User: A glutamine on one of the target's strands sits amid a nanobody's hydrogen bonds. The target is a HicB family antitoxin of a type II toxin-antitoxin system from a Chloroflexota bacterium, possibly just one domain.

Target: MKRSLDDYLSLRYEFHVIPDPDGLPAYVVLFPDLPGCLTQVERLDEVIPMAEDVRRLWLETAYEQGLEIPLPGSQAAAQLAST

Starting nanobody: EVQLVESGGGLVQAGGSLGLSCSASGLPLSDFLTGWYRQAPGKQREFVARIDFNGTIYYADTVKGRFTISRDNAKNTVYLQMNSLKPEDTAVYYCSSRTVDLDRYWGQGTLVTVSS

Predicted complex (target, then binder):
């Protein structure tokens, strides 16, 4: 039984906040379980709203295109196992 | 090889308008986070505007309502329309693109000078 879009939107995906690798006064916000789901913010108080925006849009786009959507923790567990 | 080339910089009087463009080769801009940064002499490079992977647009507060970013995927080009320009908008404007692997590419920059 396949999940609905609302089911995916309710899942808890972890996200990472990383200082800009280029040294700019900015942060990269990315979701390790959602390939290509990332954005950049200039201030820490932008992190939560932007993480919510990019997560929602990624899930909506993947769902509408019929793409396979990874479950929370699927990518992190695979990476730990390969270490 | 990825290359970003900015154009459209120049001298403009305060209150005027100027359009910048950034043409890309070696990557499709629609697949990456692409945007504009600027750097005034003696200052750090600062964010101006970006288009995220999904096409969502963000602006720095200092330019919101005056600047418009857009993308033409067929031409692989990103634009920055700058209206109501102020002397504090004087800077070298850089196009930048960030991949999903966190690699970042920069253009050479184009100078915008706003005189009073």

What surrounds that glutamine?

Model: It is the target's Gln40, with nonpolar Val28 and Leu38 on the strands, acidic Asp20 and Asp22 in a loop, and a helix carrying Met50, Leu57 and Trp58. Numbering is sequential along each chain, with no antibody scheme. All structures and outcomes here are computed, so experiments might disagree.

User: The first step makes Thr56Leu, Arg98Leu and Val100Gln in the binder. What happens?

Model: Together they are predicted to strengthen binding, and all carry forward. Leu98 gives up arginine's salt bridges to target Asp20 and Asp22 and its hydrogen bond to Gln40, packing against Val28 and Leu38. Gln100 trades valine's packing on target Gly36 and Leu38 for contact with Pro35 and a hydrogen bond to Gly36's backbone. Leu56 grazes more of the helix than threonine does. Nonpolar strands plausibly suit leucine, but no single substitution can be credited.

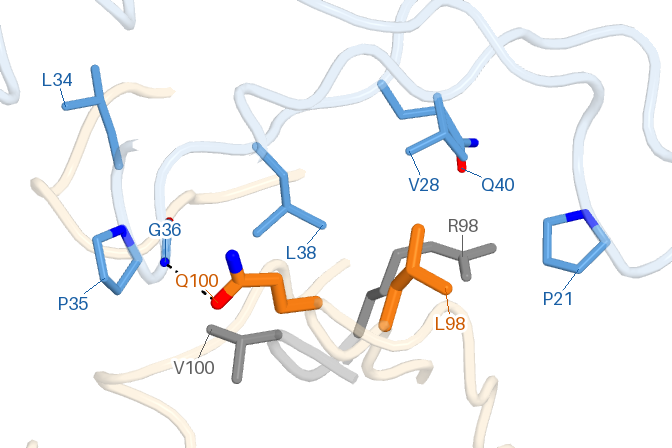
Arg98Leu and Val100Gln near target Val28, Pro35, Gly36 and Leu38, with old side chains gray, new ones orange and target residues blue. In every panel, a dashed line is a polar contact in that particular model; only those that persist from model to model count as bonds in the text.

User: What about Asp101Glu in the binder's CDR3?

Model: Predicted binding is essentially unchanged. Neither acid makes steady contact with the target, so Asp101 stays.

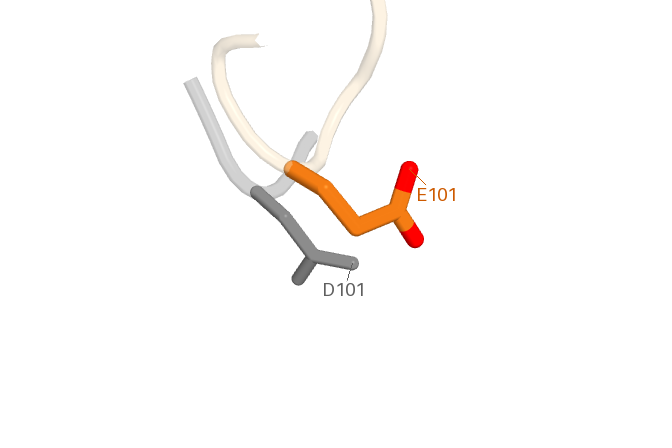
Asp101Glu, with no target residue close enough to draw.

User: And Leu33Gln, Arg50Lys and Phe53Val together?

Model: They are predicted to weaken binding greatly and are dropped. The variant has no reliable placement, so its contacts are unknown. In the best design so far, Leu33 rests on target Thr39 and Gln40, Arg50 bonds to Gln40's backbone and pairs with Glu42, and Phe53 covers Gly36, Cys37 and Trp58. Lysine may not span both of arginine's partners, though any of the substitutions could be responsible.

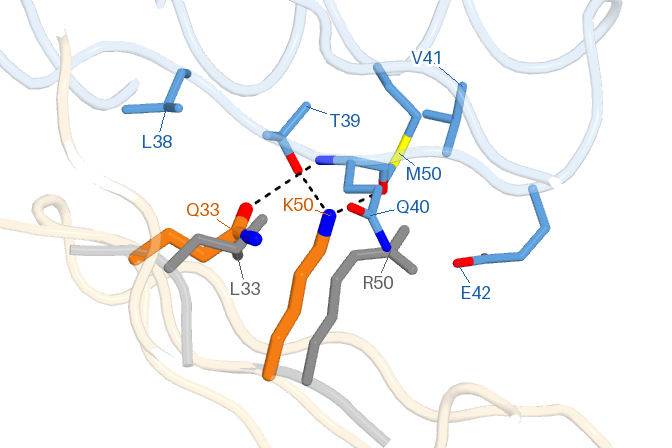
Arg50Lys and Leu33Gln near target Thr39, Gln40 and Glu42.

User: Does Tyr58Ser in the binder's CDR2 matter?

Model: It leaves predicted binding about level and is not kept. Tyrosine packs against target Met50, while serine only brushes it. The binder's Leu56 picks up Met50, perhaps compensating.

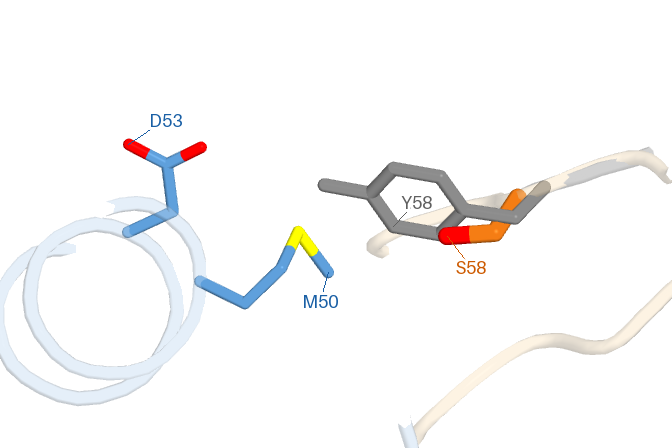
Tyr58Ser beside target Met50 and Asp53.

User: The next step combines Leu33Ile, Leu98Phe and Arg104Glu. How does it fare?

Model: Binding is predicted to weaken sharply, so it is discarded, and no dependable pose emerges. Arg104 normally forms salt bridges with target Asp20 and Asp22 and a hydrogen bond with Gln40, so glutamate would probably be repelled. Reshaping Leu33 over target Thr39, or enlarging Leu98 against Val28 and Leu38, could also contribute.

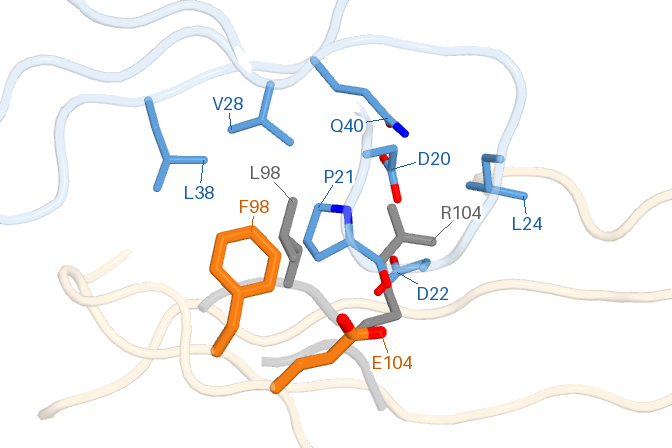
Arg104Glu and Leu98Phe near target Asp20, Asp22, Val28 and Leu38.

User: What does Tyr58Val do?

Model: It makes no real difference to predicted binding, and tyrosine stays. Valine scarcely reaches target Met50, suggesting that the ring's packing there adds little.

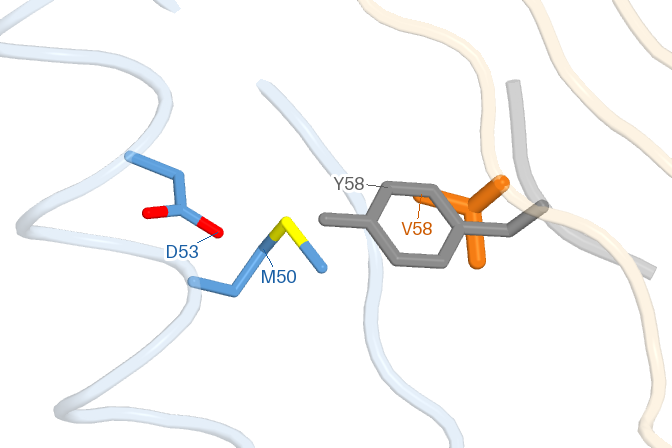
Tyr58Val beside target Met50 and Asp53.

User: How about Leu102Ser?

Model: This substitution is predicted to weaken binding and is set aside. Leucine lies against target Ile18, Val28 and Leu30, whereas serine just skims Pro21 and Leu30. A small polar side chain probably leaves that greasy patch poorly covered.

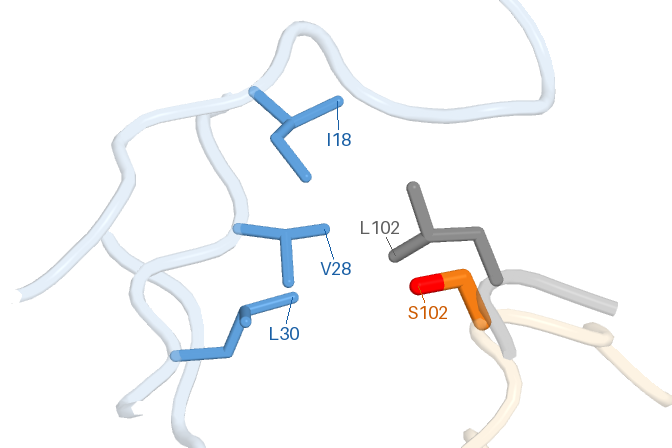
Leu102Ser beside target Ile18, Val28 and Leu30.

User: What comes of Asp52Ser, Phe53Tyr and Asn54Asp?

Model: Predicted binding holds steady, and none is adopted. Ser52, like aspartate, only grazes target Leu38. Tyr53 keeps the ring's contacts with target Gly36 and Trp58 but loses Cys37. Asp54 stays on target Leu57 and adds a hydrogen bond to Trp58's backbone. Gains and losses might cancel.

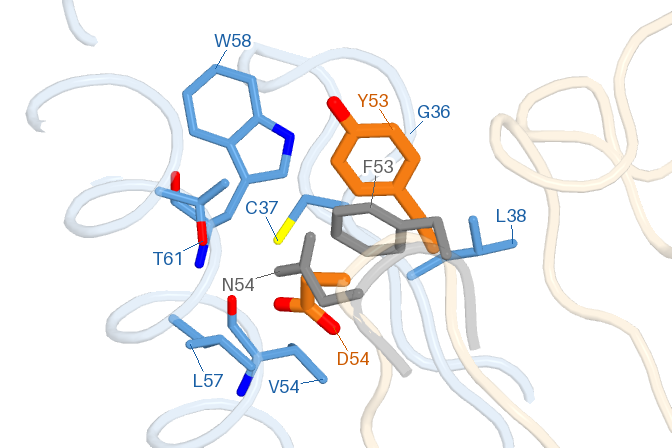
Asn54Asp and Phe53Tyr near target Gly36, Leu57 and Trp58.

User: And removing a side chain with Tyr58Gly?

Model: Modelled binding stays much the same, so tyrosine remains. Glycine loses the contact with target Met50 altogether, another sign that it is dispensable.

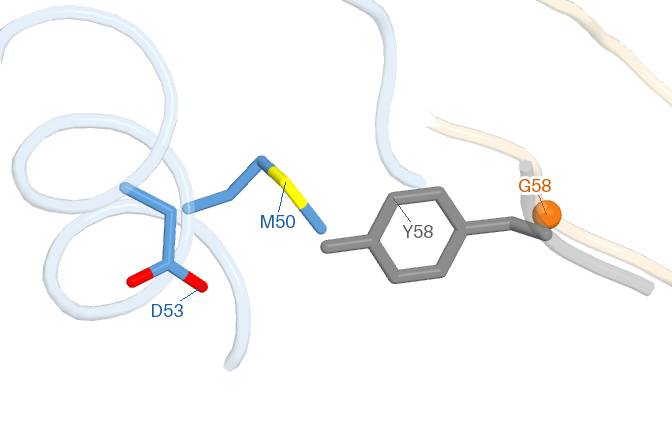
Tyr58Gly beside target Met50 and Asp53.

User: What about Asp52Thr?

Model: It is predicted to strengthen binding and joins the best design so far. Aspartate lightly touches target Leu38 and Val54, and threonine lightly touches Leu38 and Thr39, so the contacts explain little. A neutral, methyl-bearing side chain may suit these largely nonpolar surroundings. Serine also removes the charge and brings no net gain, though it comes with other substitutions.

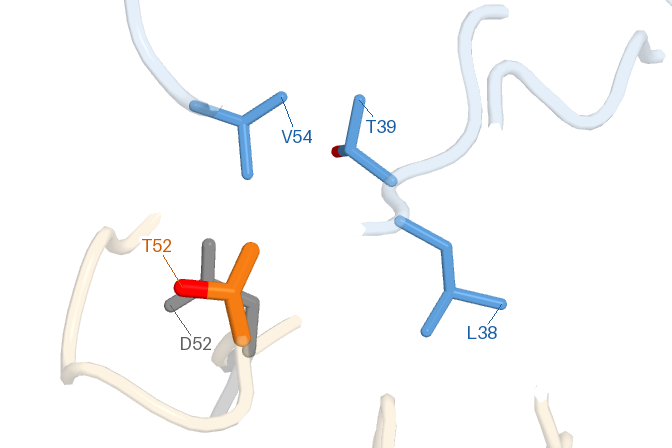
Asp52Thr near target Leu38, Thr39 and Val54.

User: With Thr52 in place, what does Asp101Glu do?

Model: Again there is no appreciable change in predicted binding. Neither side chain settles against the target, and aspartate is retained.

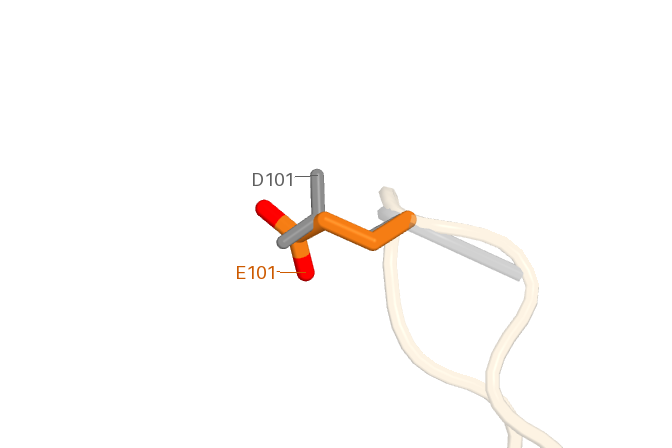
Asp101Glu, with no target residue within drawing range.

User: How do Phe53Ser, Gln100Tyr and Arg104Tyr fare together?

Model: The trio is predicted to weaken binding severely and goes no further. Without a trustworthy pose, only the old contacts can be described. The substitutions remove Phe53's ring from target Gly36, Cys37 and Trp58, the Gln100 amide that bonds to the backbone of target Phe31 and Gly36, and the Arg104 charge facing Asp20 and Asp22. This step cannot separate their effects.

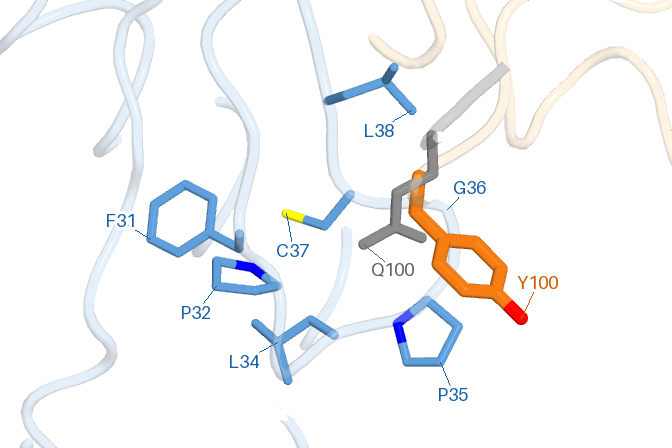
Gln100Tyr near target Phe31, Pro35 and Gly36.

User: And Phe53Ser alone?

Model: Alone, it is predicted to strengthen binding, and it carries forward. Serine replaces the ring's packing with a hydrogen bond to the backbone of target Gly36, while the binder's Asn54 gains contact with Trp58. A small hydroxyl side chain may fit this loop better. The previous step's loss therefore probably involves one or both tyrosines.

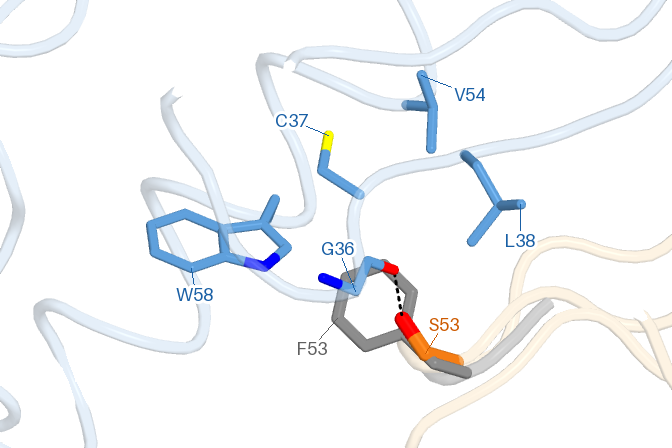
Phe53Ser near target Gly36, Cys37 and Trp58.

User: What about the neighboring Asn54Val?

Model: Predicted binding barely moves, so asparagine stays. Both side chains lie against target Leu57 and Trp58, suggesting that modest size matters more here than polarity.

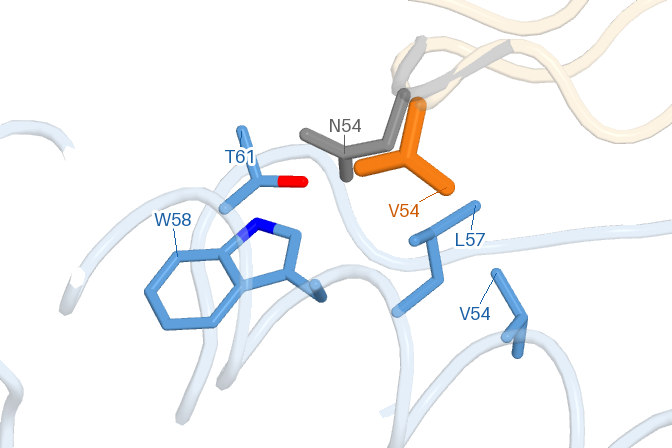
Asn54Val beside target Leu57, Trp58 and Thr61.

User: What does Leu56Lys do?

Model: It is predicted to weaken binding drastically and is rejected. Leucine packs along the target helix at Asp53, Val54 and Leu57. Lysine might seem a partner for that aspartate, but the variant cannot be placed with confidence. Burying a charge against the valine and leucine is a plausible cost.

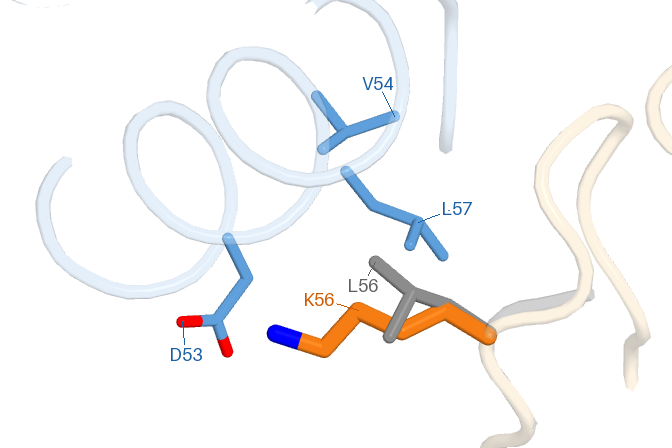
Leu56Lys, laid onto the earlier design's pose, near target Asp53, Val54 and Leu57.

User: How does Tyr58Ser fare in the current design?

Model: This time it is predicted to strengthen binding, and it is kept. Serine again only brushes target Met50, and the binder's Leu56 loses contact with target Leu57, so the contacts do not explain the gain. The same substitution is neutral before Thr52 and Ser53 arrive, so its effect may depend on the surrounding loop.

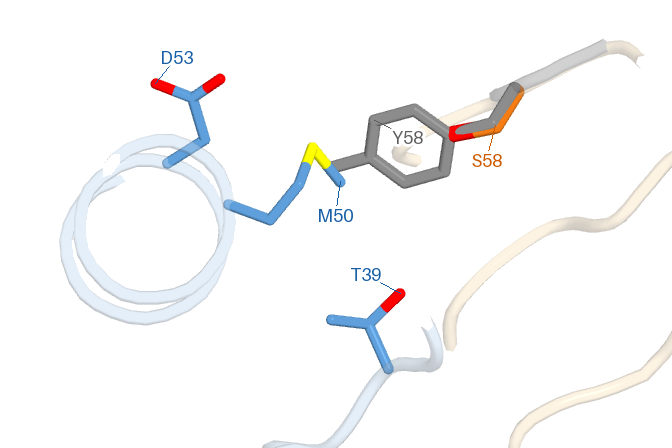
Tyr58Ser near target Thr39, Met50 and Asp53.

User: And Asp101Glu on this background?

Model: The binding prediction is about the same, and aspartate stays. Glutamate now reaches target Ala81, and the binder's Gln100 meets Ala77, but these contacts near the target's C-terminus bring no evident benefit.

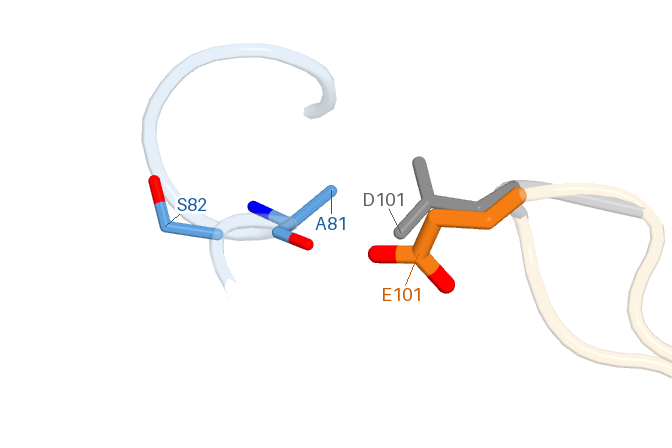
Asp101Glu near target Ala81 and Ser82.

User: What about Asp103Glu?

Model: Predicted binding is effectively unaltered, so it is not adopted. Neither acid holds a contact with the target, although the binder's Thr52 now packs against target Val54.

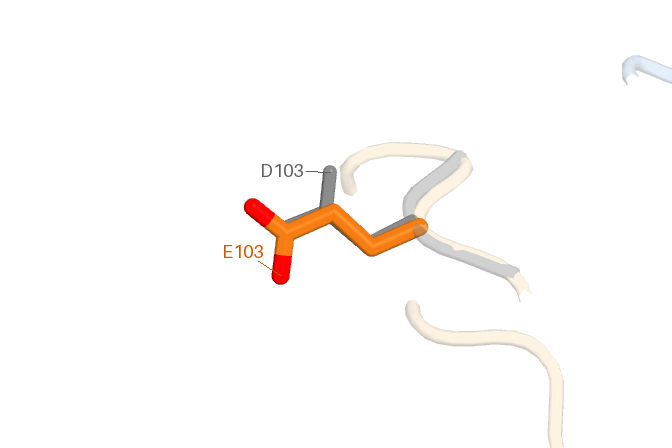
Asp103Glu, with no target residue close enough to draw.

User: Which design comes out best overall?

Model: The one carrying Asp52Thr, Phe53Ser, Thr56Leu, Tyr58Ser, Arg98Leu and Val100Gln. It is predicted to bind far more strongly than the starting nanobody, and its interface is modelled with confidence.

Final nanobody: EVQLVESGGGLVQAGGSLGLSCSASGLPLSDFLTGWYRQAPGKQREFVARITSNGLISYADTVKGRFTISRDNAKNTVYLQMNSLKPEDTAVYYCSSLTQDLDRYWGQGTLVTVSS

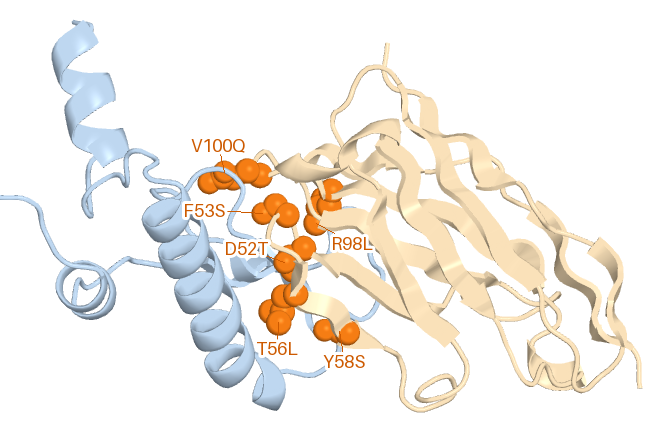
The whole final complex, target pale blue and binder pale orange, with side chains that differ from the start as orange spheres.

User: So what does this target want from a binder?

Model: The predictions favor nonpolar packing bordered by well-placed polar groups. The clearest cases are the binder's Leu102 on target Ile18 and Val28, and its Leu56 on the helix at Met50, Asp53 and Val54. Binder Leu98 covers Val28 and Leu38, though its benefit is never isolated.

The target's Gln40 is surrounded by binder Leu33 and hydrogen bonds from Tyr37, Arg50 and Arg104. Those arginines also meet the target's acids, Arg50 at Glu42 and Arg104 at Asp20 and Asp22, while binder Trp106 bonds to Asp22 and packs on Leu24. The backbone of target Gly36 takes hydrogen bonds from binder Ser53 and Gln100.

In the binder, the predictions also favor threonine at 52 and, in the final loop, serine at 58, while 54, 101 and 103 tolerate the replacements tried. They argue against lysine at 56 and serine at 102. Replacing Leu33, Arg50 or Arg104 also looks risky, though that evidence comes only from combined substitutions.